The surface that the binder covers is a patch of beta strands, bordered by loops and one side of a helix, on a thioredoxin-like fold domain-containing protein from an Anaerolineaceae bacterium.

Target sequence: MDTLTVYIADDCWSCAETQRILEDVVPQFPNLLLNLVNTAEQPLPENVFAVPTYLLNGKIISLGNPTREALEKRLASIAAK

The binder is a nanobody, and it starts as: DVQLVESGGGSVQAGGSLRLSCAASGKIYDNYLLGWFRQAPGKEREGVAAGLRSSRKRYYADSVKGRFTVSLDNAENTVYLQMNSLKPEDTALYYCAALDIGGPGDDGDDDWDYWGQGTQVTVSS

All structures and binding effects here are computed rather than observed. Numbering is sequential along each chain and follows no antibody scheme. Each candidate makes changes to the current lead, initially the starting binder, which has no reliably predicted position on the target.

The first candidate combines A50L in CDR2 with I101F and D109H in CDR3, and predicted affinity drops. Neither it nor the starting binder can be placed with confidence, so contacts offer no explanation.

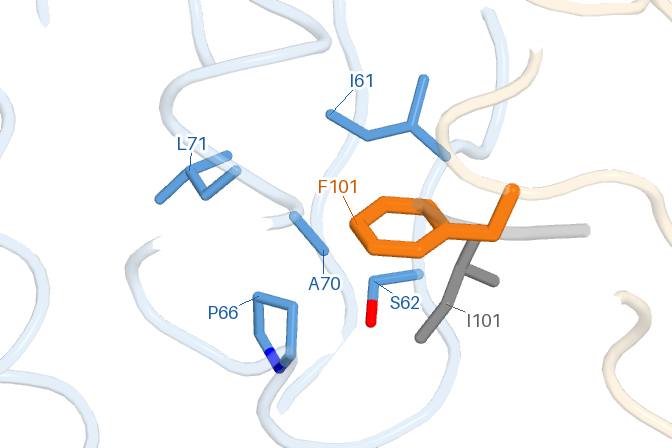
I101F near target I61, P66 and L71, with the old binder laid onto the new pose (old side chain gray, new orange, target residues blue). The close-ups each come from a single predicted structure, whose polar contacts are dashed; the discussion ignores those that don't recur across predictions.

With L33Y in CDR1, A50M in CDR2 and D100Q in CDR3, the binder's hold is expected to loosen. Its position remains uncertain, and so does the cause.

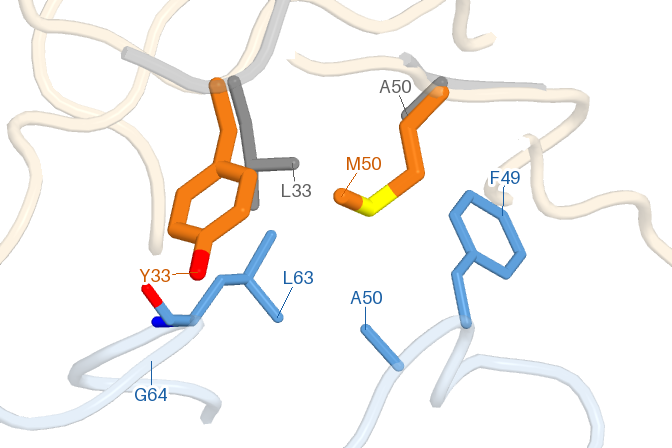
L33Y and A50M near target F49 and L63, with the old binder laid onto the new pose.

Modelling Y59T in CDR2 with D109N in CDR3 suggests better binding, and this becomes the current lead. A defined complex emerges: binder T59 rests against target L63, while binder N109 grazes target G58 and K59. Threonine may fit where a tyrosine ring is too bulky, though removing the charge at 109 could also matter.

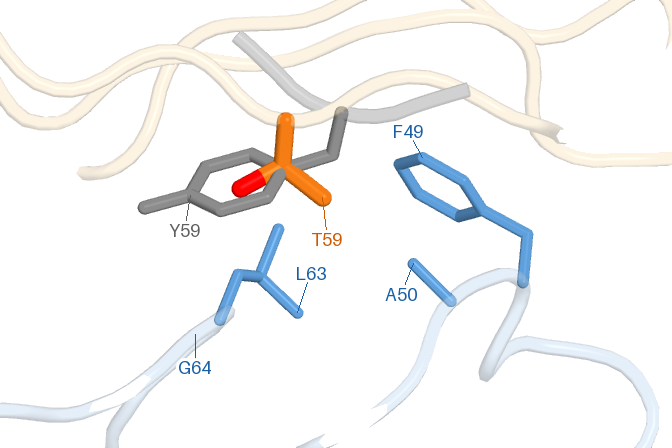
Y59T beside target F49, A50, L63 and G64.

According to the prediction, the CDR3 changes L99W, G103E and G108T make binding far worse. In the current lead, L99 lies against target I60, G103 makes a backbone hydrogen bond to target R74, and G108 skims target N57 and G58. All three replacements are larger, and the candidate has no dependable pose, perhaps through crowding.

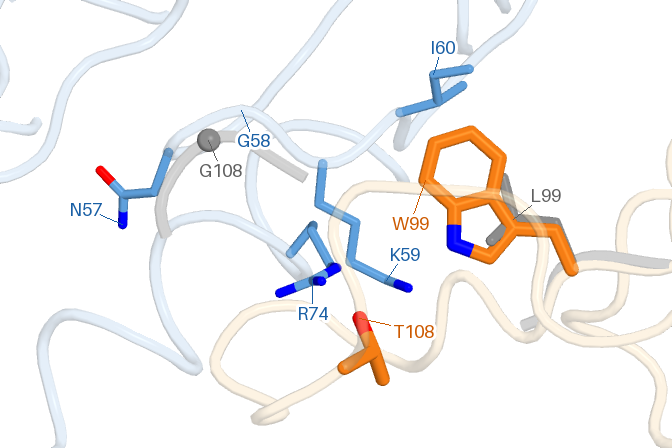
L99W and G108T near target N57, G58 and I60, laid onto the earlier design's pose.

Once G103K and P104Y are in CDR3, predicted affinity is lower. The binder's G103 bond to target R74 and the light touch of its P104 on target K59 give way to an uncertain placement. Lysine sacrifices glycine's flexibility and brings positive charge near an arginine, either of which might hurt.

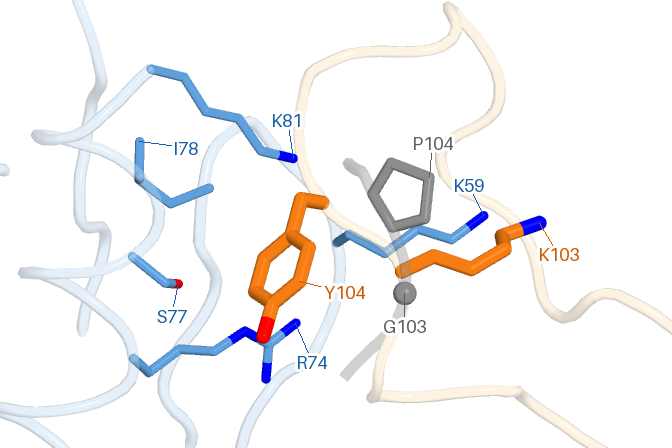
G103K and P104Y with target K59, R74, I78 and K81.

L99V, G102L and G105V modify CDR3, and computed affinity rises, so all three carry forward. Binder V99 keeps the contact with target I60, and L102 presses against target R74, which glycine only grazed. Position 105 goes from brushing target K59 to nestling among target L56, N57, K59 and I78. The added nonpolar packing plausibly outweighs hydrogen bonds lost elsewhere, to target N47, K59 and N65.

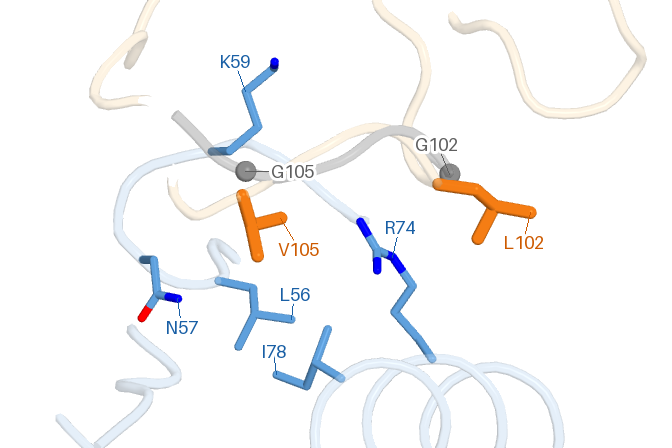
G102L and G105V with target L56, N57, K59, R74 and I78.

The candidate with G103Y and P104Y shows a large predicted loss of affinity and cannot be placed reliably. Glycine and proline often shape turns, so two tyrosines may distort the backbone that bonds to target R74.

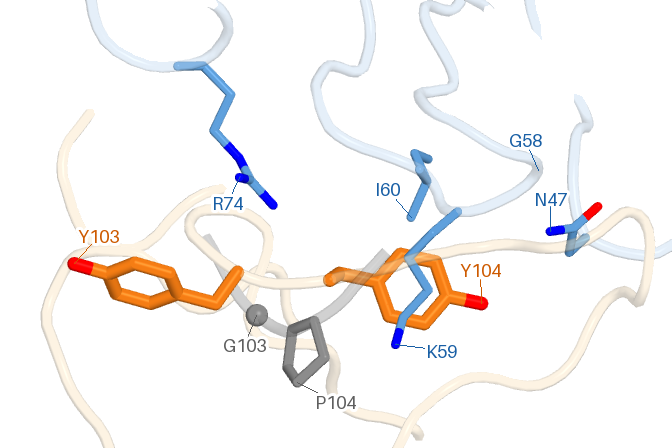
G103Y and P104Y near target K59, I60 and R74, laid onto the earlier design's pose.

Given L33F, T59Y and D113L, one in each CDR, the modelled hold loosens sharply. In the current lead, L33 meets target I60 and L63, T59 meets target F49 and L63, and D113 forms a salt bridge with target K59. No clear pose survives. The rings may crowd the hydrophobic patch, and leucine cannot supply the charge for the bridge.

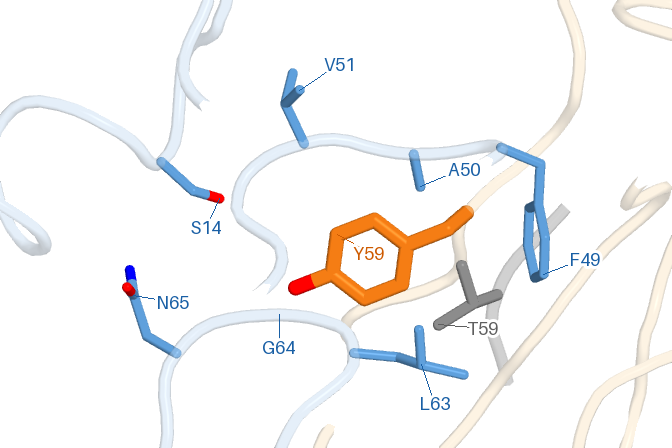
T59Y with target F49, A50, V51 and L63.

Calculations on L33P, I101F and P104I suggest much poorer binding, with no settled pose. Binder I101 ordinarily sits against target I61 while its backbone bonds to target R74. Phenylalanine may fit badly there, or proline may disturb the binder's backbone at 33, beside target I60 and L63.

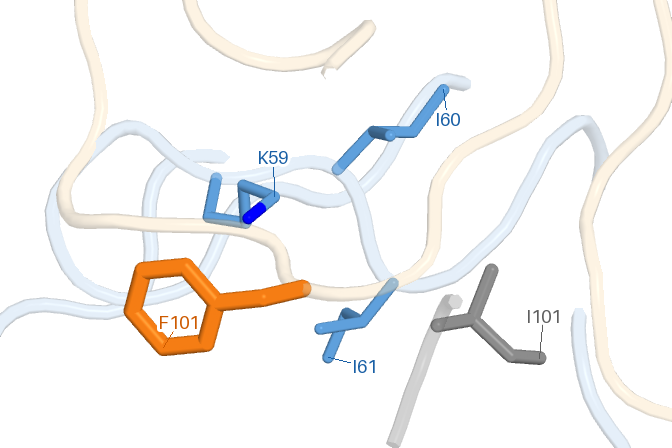
I101F near target K59, I60 and I61, laid onto the earlier design's pose.

The G103E and V105P candidate is predicted to bind far worse than the current lead, and its placement is unresolved. Both the glycine that bonds to target R74 and the valine that packs between target L56 and I78 are gone. Each replacement restricts the backbone, which may deny CDR3 the shape it needs.

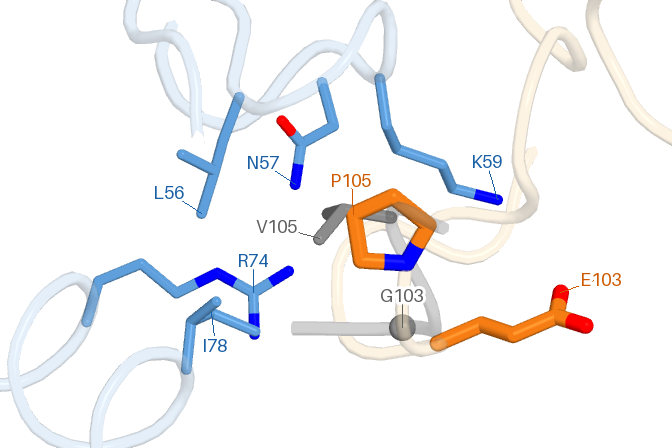
G103E and V105P with target L56, K59, R74 and I78.

Once T59K and D110V are present, expected affinity is much lower and the pose becomes doubtful. In the current lead, D110 lies against target G58 and makes a backbone hydrogen bond to target N47. Valine might disturb that arrangement, while lysine at binder position 59 would bring a charge to the nonpolar target F49 and L63.

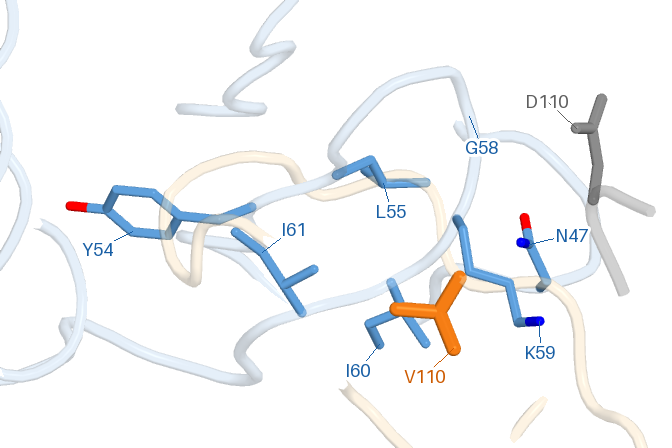
D110V near target N47, G58 and K59, laid onto the earlier design's pose.

D110L and D111Y replace two CDR3 aspartates, and predicted affinity holds about steady, so the current lead stays. Binder L110 retains the backbone bond to target N47 and the packing against target G58, implying that neither needs an acid. Binder position 111 remains peripheral, grazing target E46 and K59 instead of N47 and K59.

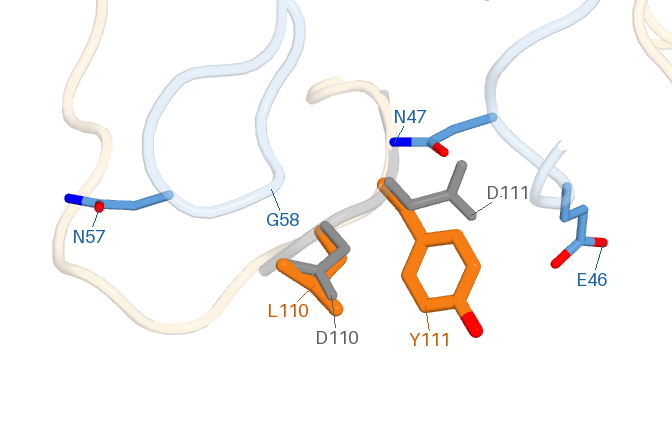
D110L and D111Y with target E46, N47, N57 and G58.

Pairing R56T in CDR2 with P104D in CDR3 gives a predicted gain in affinity and a new current lead. Binder position 56 has no lasting target contact before or after, and 104 still only brushes target K59. However, binder D107 gains a salt bridge with that lysine. The benefit may be indirect, through loop shape or a more negative overall charge.

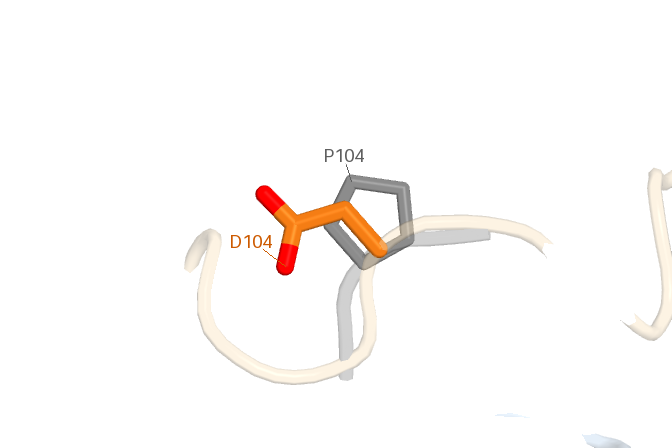
P104D, with no target residue close enough to be drawn.

With L102Y, V105S and D106N in CDR3, the hold is predicted to loosen. Binder Y102 makes fuller contact with target R74, but the small, polar S105 gives up valine's packing against target L56, N57 and K59. Binder N106 sheds both a like-charge approach to target D2 and a hydrogen bond to target N57. The binder's D107 salt bridge and the contact of its W112 with target I60 also vanish, so the losses seem to dominate.

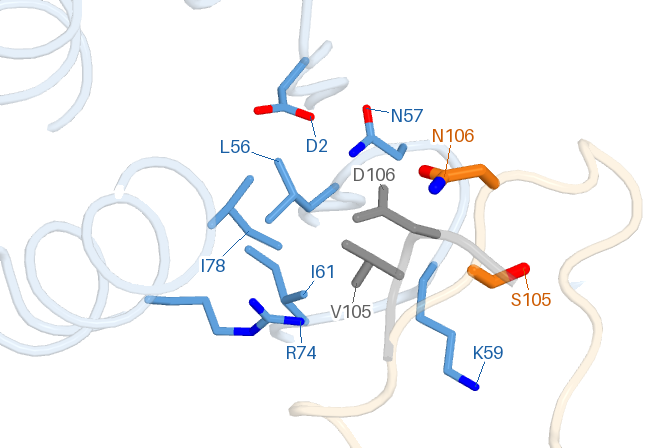
V105S and D106N with target D2, L56, N57 and K59.

Modelling V105F with D111L suggests much poorer binding. Binder F105 keeps target L56 and K59 but loses N57, while L111 settles against target N47 and I60. The binder's framework gains contacts with target N47 and F49, yet its L33 and V99 both leave target I60. Added bulk may shift the binder, though these mixed changes do not explain so large a drop.

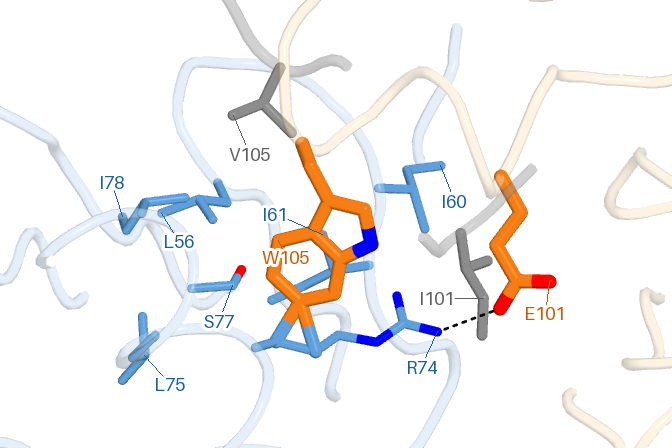
V105W and I101E with target L56, I61, R74 and I78.



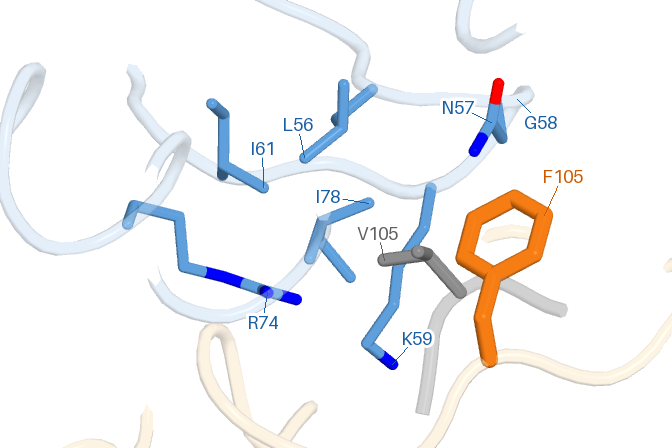
V105F with target L56, N57, K59 and I78.

According to the prediction, the L33I, D106S and D111T candidate binds better than the current lead and replaces it. Where binder D111 only grazed the target, T111 packs against target N47 and I60 and hydrogen bonds to the backbone of target G58. Threonine's methyl and hydroxyl groups seem suited to that mixed setting. Binder I33 keeps target L63 but leaves I60, and S106 gives up both the repulsion from target D2 and the bond to target N57. Binder F37 gains target N47 and F49, while V99 moves from target I60 to K59. No single change can take the credit.

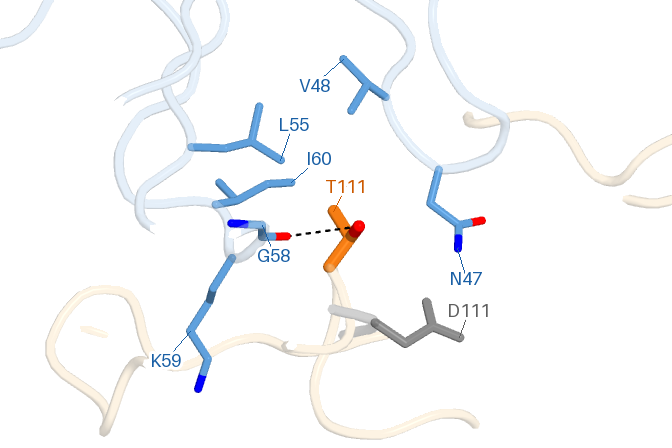
D111T with target N47, G58, K59 and I60.

This candidate is the best overall, predicted to bind far better than the start and with a confidently modelled interface. It carries L33I, R56T, Y59T, L99V, G102L, P104D, G105V, D106S, D109N and D111T.

Final sequence: DVQLVESGGGSVQAGGSLRLSCAASGKIYDNYILGWFRQAPGKEREGVAAGLRSSTKRTYADSVKGRFTVSLDNAENTVYLQMNSLKPEDTALYYCAAVDILGDVSDGNDTWDYWGQGTQVTVSS

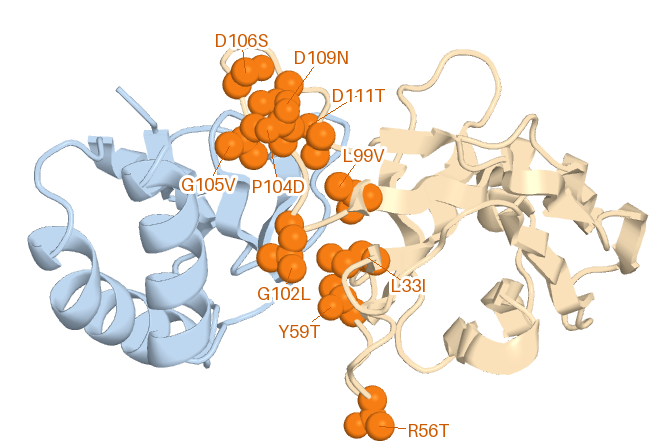
The whole final complex, with the target pale blue, the binder pale orange and side chains that differ from the start as orange spheres.

For this target, the predictions favor compact side chains against the hydrophobic residues: binder I33 on target L63, T59 on target F49, I101 on target I61 and V105 on target L56. Target K59 is surrounded by binder V99, V105 and N109, with D113 answering its charge. Target R74 takes backbone hydrogen bonds from binder I101 and G103. Binder T111 and W112 span target N47 and I60, while framework F37, R45 and W115 cover the target loop around N47.

The predictions disfavor aromatic rings at binder positions 33, 59, 101, 104 and 105, proline at 33 or 105, charge at 59 or 101, and every tested replacement of G103. Since those changes always come in combinations, each warning is an inference. The favored binder keeps that glycine, packs with modest branched side chains, and offers an acid to target K59.